The target is a bacterial GrpB family protein.

Target sequence: MKILKYEKIKARFLPWSEVYLSVAQTLIAFIRTPALDVIHIGSTSAKIGGKGIIDLSVLYEDGDLDLAVGHLKALGFQDQISAKPFPPERPRKDGTIFYEGEKYFVHVHVIKKECEEHQKQMLYKEYMLANPHARKAYEQTKQSILANGITEQEAYGALKSPFVKSILNQTTLREG

Starting minibinder sequence: MSKILEQFLRRFLSYITYDKKKDRFEFKEEDDDDYYILSEEAVIEIASIMMGIDKDKIRLVKKDGDYYIYGLGELFKLTR

Folding the sequences together gives this model.
């Protein structure tokens, strides 16, 4: 497996697919070591549609944060490029892979094993897997946000474009 | 409302914030680094979907410079 350069994807909604589980399993086998547990988290682990990004957590023991980060960098994962990055004690590393001819975007969270964030990730996954109505409500919310909102990325790009700036000043974030 | 549903709603609605300096609502999924800018109407629509109640049973309340979503008999604070 080869970790490719990560590129930000545009806001989108894709239905959930069972292939996400296979992609995640392949990535877990590639990343894990005897010292580092790896778990599949987020929407793709919980049968919830969305951007289709594979979210993983690498779980480190006390003192092993730099070991975990160094391992991911050696595999080819890159530092997050964001205006609001995850904190240094739980950083996110990004990459892309091809799996069976298709490209998948991957977020790898590096968190301390059994910390509050790890517990929240597991509670989210368990709740959503057990609650089909909650999954459907969350998918509908994502679709509503796509129809009625704009991303910070789109707003940031607009501030750099004089033409788009003039449109935004005239419309005041169109309501639909 | 069940304890589990309340915990889920408090977690989910915490993804909606009000930025006082920019005077706008923002939504950010937990594992995403992008924000969506939302109108008041969009905030109410999202709360309606997640709570499973009509929009006219939801209120967006401003008190002492902070915004709250009222629904299902509860206030959910929106803060930075």
């Amino acid at each position: 497996m080869k970790i490719l350069k990560y590129e930000k994807i545009k806001a989108r909604f894709l239905p959930w697919s069972e292939v996400y589980l296979s992609v995640a399993q392949t990535l877990i086998a590639f990343i894990r070591t005897p010292a580092l547990d790896v778990i599949h988290i987020g929407s793709t682990s919980a049968k919830i549609g969305g951007k289709g990004i594979i979210d993983l957590s690498v779980l480190y023991e006390d003192g092993d944060l730099d070991l975990a980060v160094g391992h991911l960098k050696a595999l080819g994962f890159q530092d997050q490029i964001s205006a609001k990055p995850f904190p240094p004690e739980r950083p996110r590393k990004d990459g892309t892979i091809f799996y069976e001819g298709e490209k998948y975007f991957v977020h790898v969270h590096v968190i301390k094993k059994e910390c509050e964030e790890h517990q929240k990730q597991m509670l989210y996954k368990e709740y959503m897997l057990a609650n089909p109505h909650a999954r459907k409500a969350y998918e509908q919310t994502k679709q509503s946000i796509l129809a009625n909102g704009i991303t910070e990325q789109e707003a940031y790009g607009a501030l750099k474009s004089p033409f788009v700036k003039s449109i935004l000043n005239q419309t005041t974030l169109r309501e639909g | 409302m069940s304890k589990i549903l309340e915990q889920f709603l408090r977690r989910f609605l915490s993804y909606i914030t009000y930025d006082k300096k920019k005077d706008r609502f923002e939504f950010k999924e937990e594992d995403d680094d992008d924000y969506y800018i939302l109108s008041e109407e969009a905030v109410i629509e999202i709360a309606s979907i997640m709570m499973g109640i009509d929009k006219d049973k939801i209120r967006l309340v401003k008190k002492d410079g902070d915004y709250y979503i009222y629904g299902l008999g509860e206030l959910f604070k929106l803060t930075r």

Every structure and outcome here is a computed prediction, and none has been tested by experiment.

## Mutant 1: position 34

The first swap is D to E at position 34, where the binder's loop aspartate forms salt bridges with target K8 and K51. Against the starting design, the predicted binding outcome is a wash, so that design remains the incumbent. E34 keeps the bridge to K8 but loses K51. Retaining the negative charge may matter more here than its exact reach.

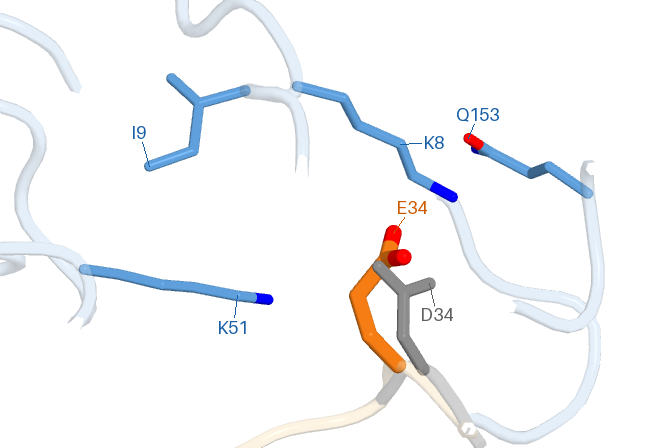
The swap of D to E at position 34 near target K8 and K51, with the old side chain gray, the new one orange and target residues blue. Throughout, dashed lines are the polar contacts of just the one model drawn; the text goes by what most predictions agree on, which may be fewer bonds.

## Mutant 2: positions 7, 11 and 50

This mutant combines Q to F at position 7, R to F at position 11 and M to L at position 50. In the binder's first helix, Q7 has no lasting target contact and R11 lies against target K120. In its second helix, M50 rests on target A137.

In the prediction, the mutant looks like a better binder and becomes the incumbent. F7 meets target L123 and Y127, F11 meets Y124, and L50 only grazes T141. Binder F12 also gains target Y124 and M128, while binder F8 loses M128. The new rings plausibly cover more of a nonpolar stretch of target helix, though no swap can be credited individually.

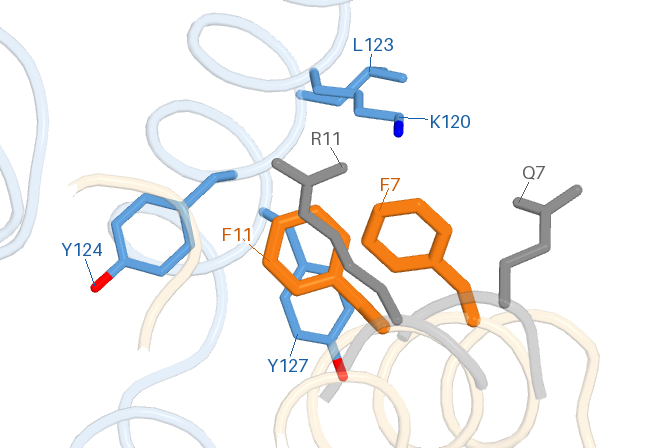
Q to F at position 7 and R to F at position 11, with target K120, L123, Y124 and Y127.

## Mutant 3: position 4

Next comes I to E at position 4, where the isoleucine leans on target Y127 and its backbone hydrogen-bonds to that residue. This mutant is predicted to outbind the incumbent and replaces it. E4 keeps the backbone bond without the packing, and a salt bridge appears between binder R24 and target E152. Position 4 may be exposed enough to suit a charged side chain, but the contacts give no clear explanation.

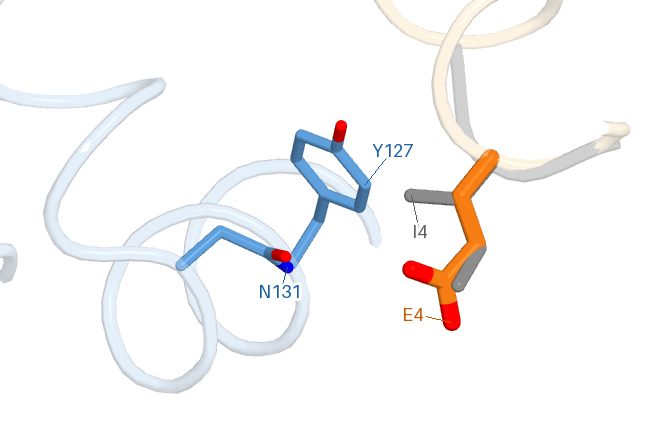
I to E at position 4, with target Y127 and N131.

## Mutant 4: positions 4 and 30

The swaps are E to L at position 4 and E to D at position 30. Binder E4 has its backbone bond to target Y127, while E30, in the loop, brushes target F86, E117 and K120.

The computed comparison with the incumbent comes out worse, and neither swap is kept. L4 trades the hydrogen bond for packing against Y127. D30 forms a salt bridge with K120 but sits near the like-charged E117, and binder R24 loses target E152. Either the missing polar contacts or the repulsion could be responsible.

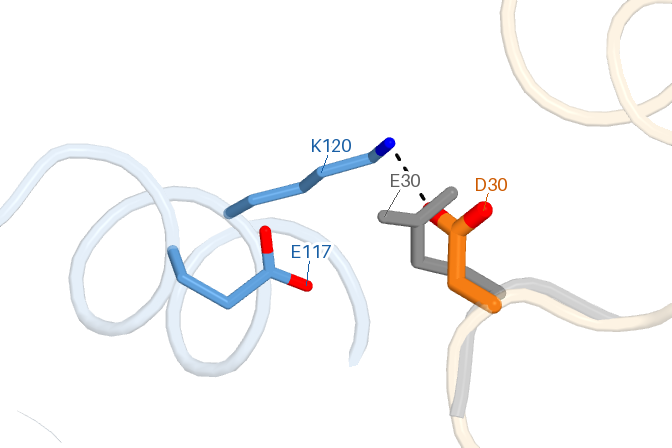
E to D at position 30, with target E117 and K120.

## Mutant 5: positions 29, 30 and 49

Here the swaps are E to M at position 29, E to D at position 30 and I to T at position 49. Binder E29 lies against target Y138, hydrogen-bonds to it and pairs with K142. Binder E30 makes only glancing contacts, and I49 covers target A137, Q140 and T141.

Relative to the incumbent, the mutant is predicted to bind far worse and is dropped. M29 offers only packing, against target K142 and I145. D30 takes over the polar contacts with Y138 and K142 and also bonds to S43, while T49 retains just Q140. The shifted loop and the smaller, more polar residue at position 49 are both plausible costs.

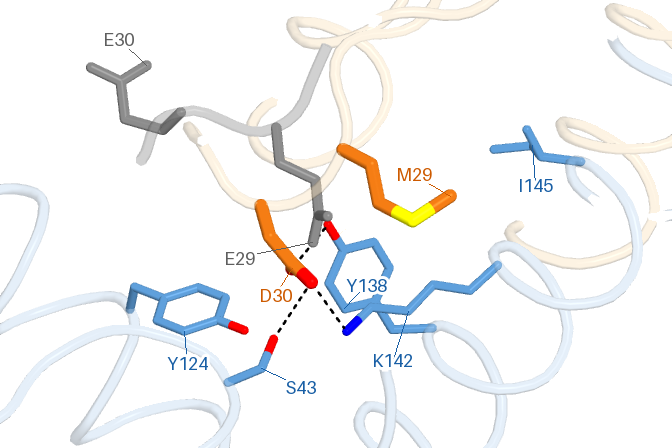
E to M at position 29 and E to D at position 30, with target S43, Y138, K142 and I145, and the old binder laid onto the new pose.

## Mutant 6: positions 8, 22 and 46

This mutant carries F to L at position 8, K to N at position 22 and I to N at position 46. Binder F8 sits against target Y127 and A134, K22 has no persistent contact, and I46 rests on target T141 and I145.

Predicted engagement with the target fades sharply, and the incumbent stays. L8 touches target L123 and Y127, and binder E4 and F7 lose their contacts with Y127. N22 remains free of the target, while N46 brings a polar amide to the same largely nonpolar site. Poorer packing by either binder helix could account for the drop.

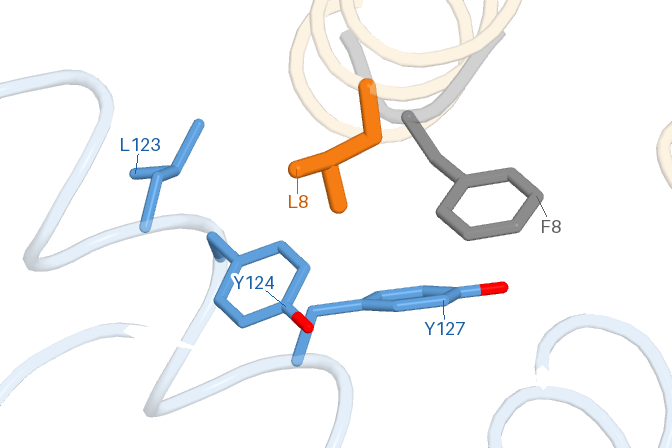
F to L at position 8, with target L123, Y124 and Y127, and the old binder laid onto the new pose.

## Mutant 7: position 7

The lone swap is F to I at position 7, whose ring lies against target L123 and Y127. The predicted outcome against the incumbent is a loss, so F7 stays. I7 makes no stable target contact, and binder R24 and Y35 lose polar links to target E152. Hydrophobicity alone seems insufficient, as the shorter, branched side chain apparently cannot reach the surface that the ring covers.

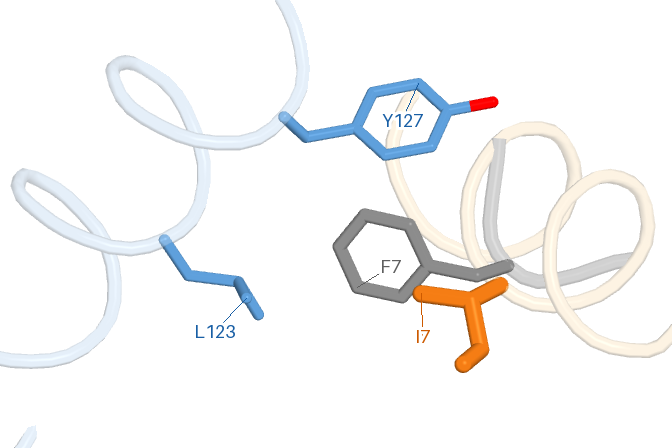
F to I at position 7, with target L123 and Y127.

## Mutant 8: positions 8 and 75

F to L at position 8 is paired with L to E at position 75. Binder F8 spans target Y127 and A134, whereas L75, in a strand, has no regular target contact.

As modelled, this looks like a much worse binder than the incumbent and is set aside. L8 keeps only Y127, and E75 gains no contact. Reduced coverage at position 8 is a likely cause, though a new charge at position 75 could also disturb the binder's fold.

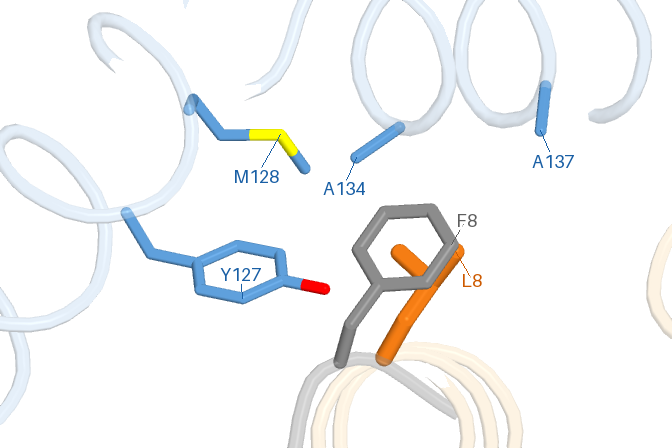
F to L at position 8, with target Y127, M128, A134 and A137.

## Mutant 9: positions 8, 21 and 36

The swaps are F to L at position 8, K to E at position 21 and Y to V at position 36. Binder F8 touches target Y127 and A134, and K21 has no settled contact. Binder Y36 reaches from its strand to target A11, I145, L146, I150 and T151.

The mutant is predicted to underperform the incumbent by a wide margin and is discarded. L8 loses A134, E21 stays clear of the target, and binder E4 and F7 let go of Y127. V36 touches target I145, G149 and I150 but misses A11, L146 and T151. Shrinking both aromatic side chains probably leaves their sites underfilled.

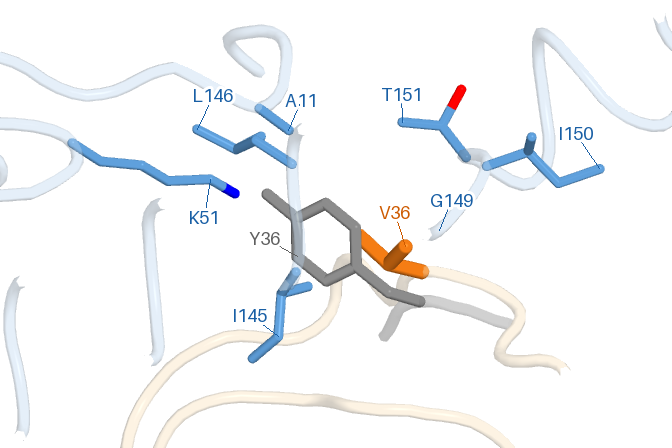
Y to V at position 36, with target A11, I145, L146, G149, I150 and T151.

## Mutant 10: positions 8 and 36

This mutant has just F to L at position 8 and Y to V at position 36, replacing the rings beside target Y127 and I145, respectively. The computed verdict is far worse than the incumbent, which stays. L8 and V36 make the same reduced contacts as in mutant 9. The swap at position 21 is therefore unnecessary for a large drop, but the valine's own share remains unknown.

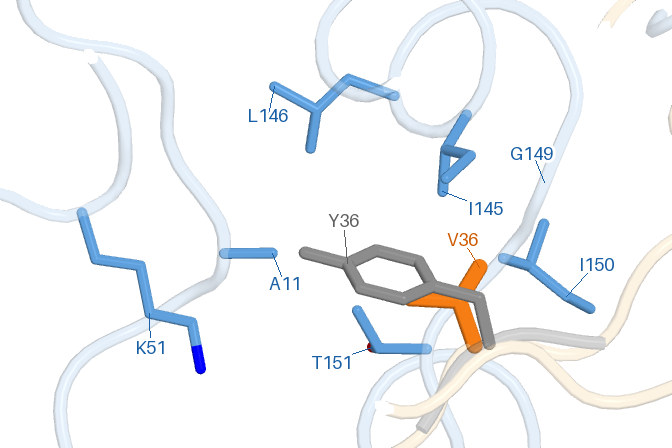
Y to V at position 36, with target A11, K51, I145, L146 and I150.

## Mutant 11: positions 8, 22 and 31

F to L at position 8 now joins K to N at position 22 and D to S at position 31. Binder F8 contacts target Y127 and A134, K22 has no steady partner, and D31 sits near the like-charged target D55.

Relative to the incumbent, predicted binding is much poorer, and the swaps are not retained. Yet L8 keeps F8's partners, N22 still has none, and S31 removes the repulsion and makes a backbone hydrogen bond to target R92. Binder R24 loses target E152, but the contacts hardly explain so large a fall.

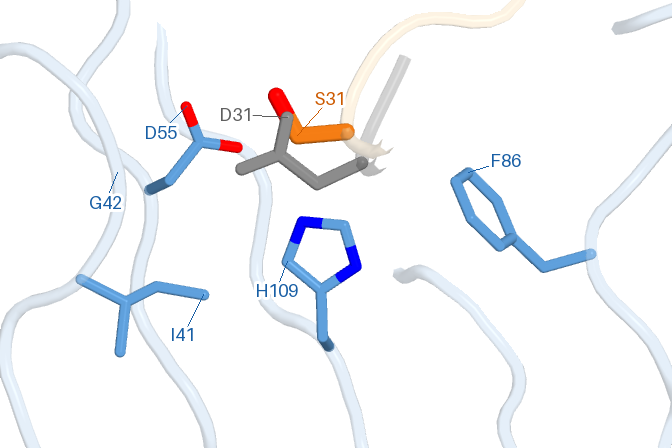
D to S at position 31, with target G42, D55, F86 and H109.

## Mutant 12: positions 5, 33 and 42

The swaps are L to I at position 5, D to N at position 33 and A to E at position 42. Binder L5 and A42 only skim target Y127 and N148, respectively. Binder D33 nestles against target S82, hydrogen-bonds to it and to Q80, and forms a salt bridge with R92.

Modelled engagement weakens greatly, leaving the incumbent in place. The mutant has no reliable predicted pose, so its contacts cannot be read. Neutral asparagine cannot form the bridge to R92, which makes position 33 a suspect, but the other swaps are not excluded.

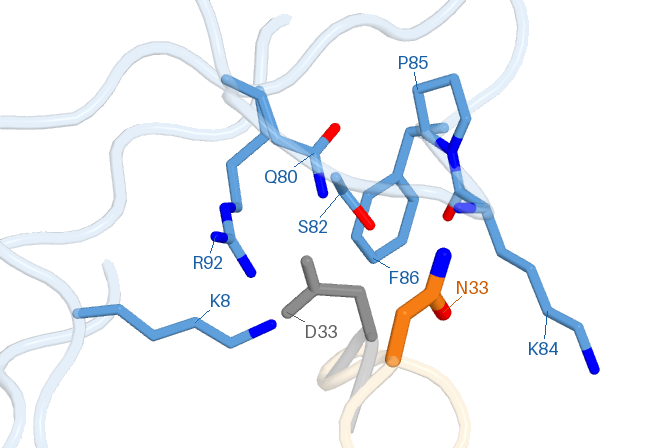
D to N at position 33, laid onto the earlier design's pose, with target Q80, S82 and R92.

## Mutant 13: positions 4, 31 and 36

This mutant combines E to Y at position 4, D to Q at position 31 and Y to A at position 36. Binder E4 bonds through its backbone to target Y127, D31 neighbors target D55, and Y36 fills the site around target I145 and L146.

The predicted outcome against the incumbent is a heavy loss, and nothing carries forward. Y4 keeps the backbone bond and adds packing with Y127. Q31 lies against target D55 and H109, with backbone hydrogen bonds to R92 and H107. A36, however, scarcely reaches target I145, I150 and T151. The vacated tyrosine site may outweigh the added contacts, although the swaps are not separated.

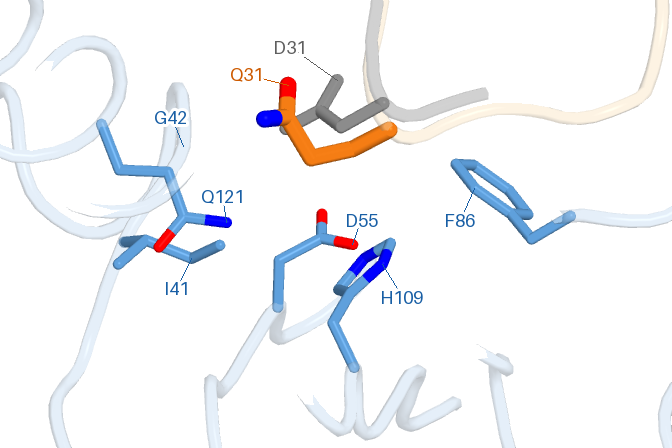
D to Q at position 31, with target D55, F86, H109 and Q121.

## Mutant 14: position 8

F to L at position 8 is tried alone, replacing the ring that contacts target Y127 and A134. In the prediction it looks like a far worse binder than the incumbent, so F8 stays. L8 retains only Y127. Binder E4 and F7 lose their contacts with that tyrosine, and binder E29 no longer rests against target Y138.

The broad ring probably seats the helix more snugly than leucine can, even when leucine reaches the same neighbors. This swap could by itself explain the drops in mutants 6, 8, 9, 10 and 11, so those say little about their other swaps.

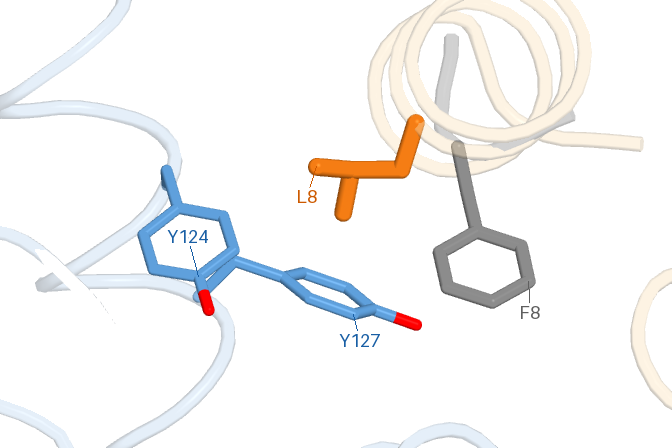
F to L at position 8, with target Y124 and Y127, and the old binder laid onto the new pose.

## Mutant 15: positions 21 and 61

The swaps are K to E at position 21, in a binder loop, and V to F at position 61, in a strand. Neither old residue has a lasting target contact.

The mutant is expected to outbind the incumbent and takes its place. E21 and F61 also lack target contacts, but binder F27 gains target Y138. Binder R24 loses target E152, suggesting that this bridge is dispensable. An indirect effect on the binder's packing or charge is possible, though the contacts do not establish the cause.

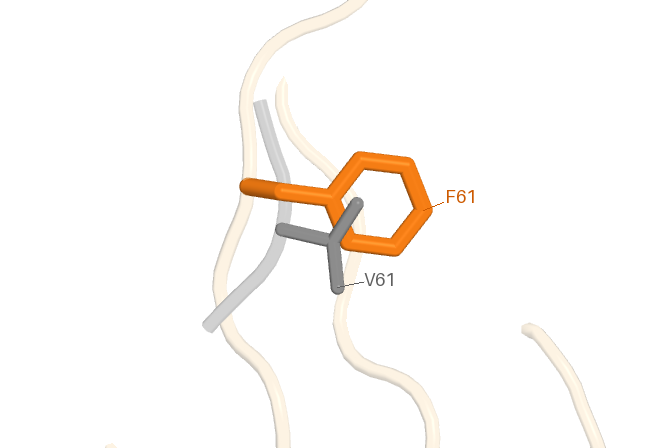
V to F at position 61, with no target residue close enough to be drawn.

## Mutant 16: positions 22, 31 and 58

This mutant has K to N at position 22, D to S at position 31 and I to V at position 58. Binder K22 and I58 have no steady target partners, while D31 lightly touches a patch including target D55, R92 and H109.

The computed comparison comes out worse, and the incumbent stands. S31 brushes much the same patch, and N22 and V58 gain no contacts. Binder F27 loses target Y138, binder I49 loses target T141, and binder E30 approaches the like-charged target E117. These shifts may outweigh a new hydrogen bond from binder E45 to target N148, but cannot be traced to one swap.

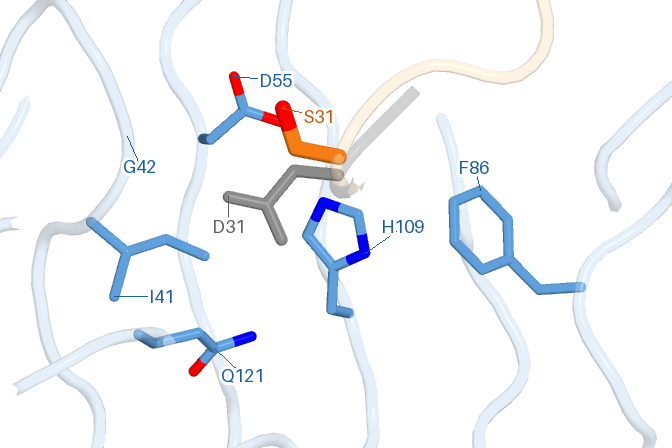
D to S at position 31, with target G42, D55, F86 and H109.

## The overall best

The best design is mutant 15, which is predicted to bind far better than the start. It carries I to E at position 4, Q to F at position 7, R to F at position 11, K to E at position 21, M to L at position 50 and V to F at position 61.

Final sequence: MSKELEFFLRFFLSYITYDKEKDRFEFKEEDDDDYYILSEEAVIEIASILMGIDKDKIRLFKKDGDYYIYGLGELFKLTR

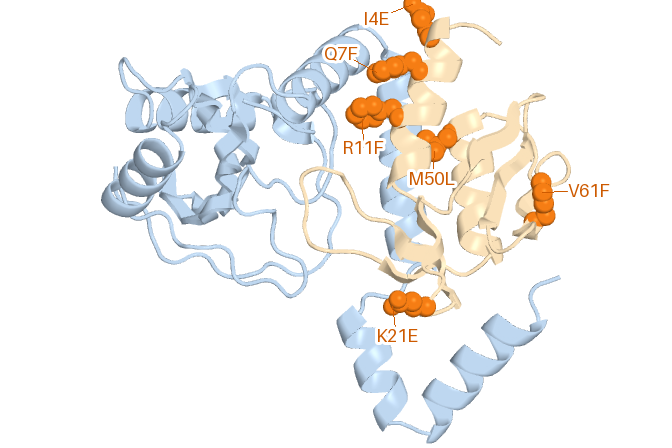
The final complex, with the target pale blue, the binder pale orange and side chains that differ from the start as orange spheres.

## What the target wants

The predictions favor an aromatic face on the binder's first helix, with F7, F8, F11 and F12 covering target L123, Y124, Y127 and M128. The evidence is clearest at positions 7 and 8, where the aliphatic replacements tried each lower predicted binding on their own. At position 4, glutamate is preferred to isoleucine.

The favored design also sets bulky, largely nonpolar side chains at binder positions 27, 36, 46 and 49, along the target helix from A137 to L146. Its acidic loop pairs binder E29 with target K142, D32 with K51, D33 with R92, and D34 with K8 and K51. Position 34 tolerates glutamate.

Above all, the predictions argue against giving up the rings at positions 7 and 8. Shrinking binder Y36, making I46 or I49 polar, or neutralizing E29 or D33 also looks risky, although those swaps appear only in combinations. Mutants that remove the charge at position 31 bring no predicted gain, so relieving an apparent repulsion is no guarantee of a better design.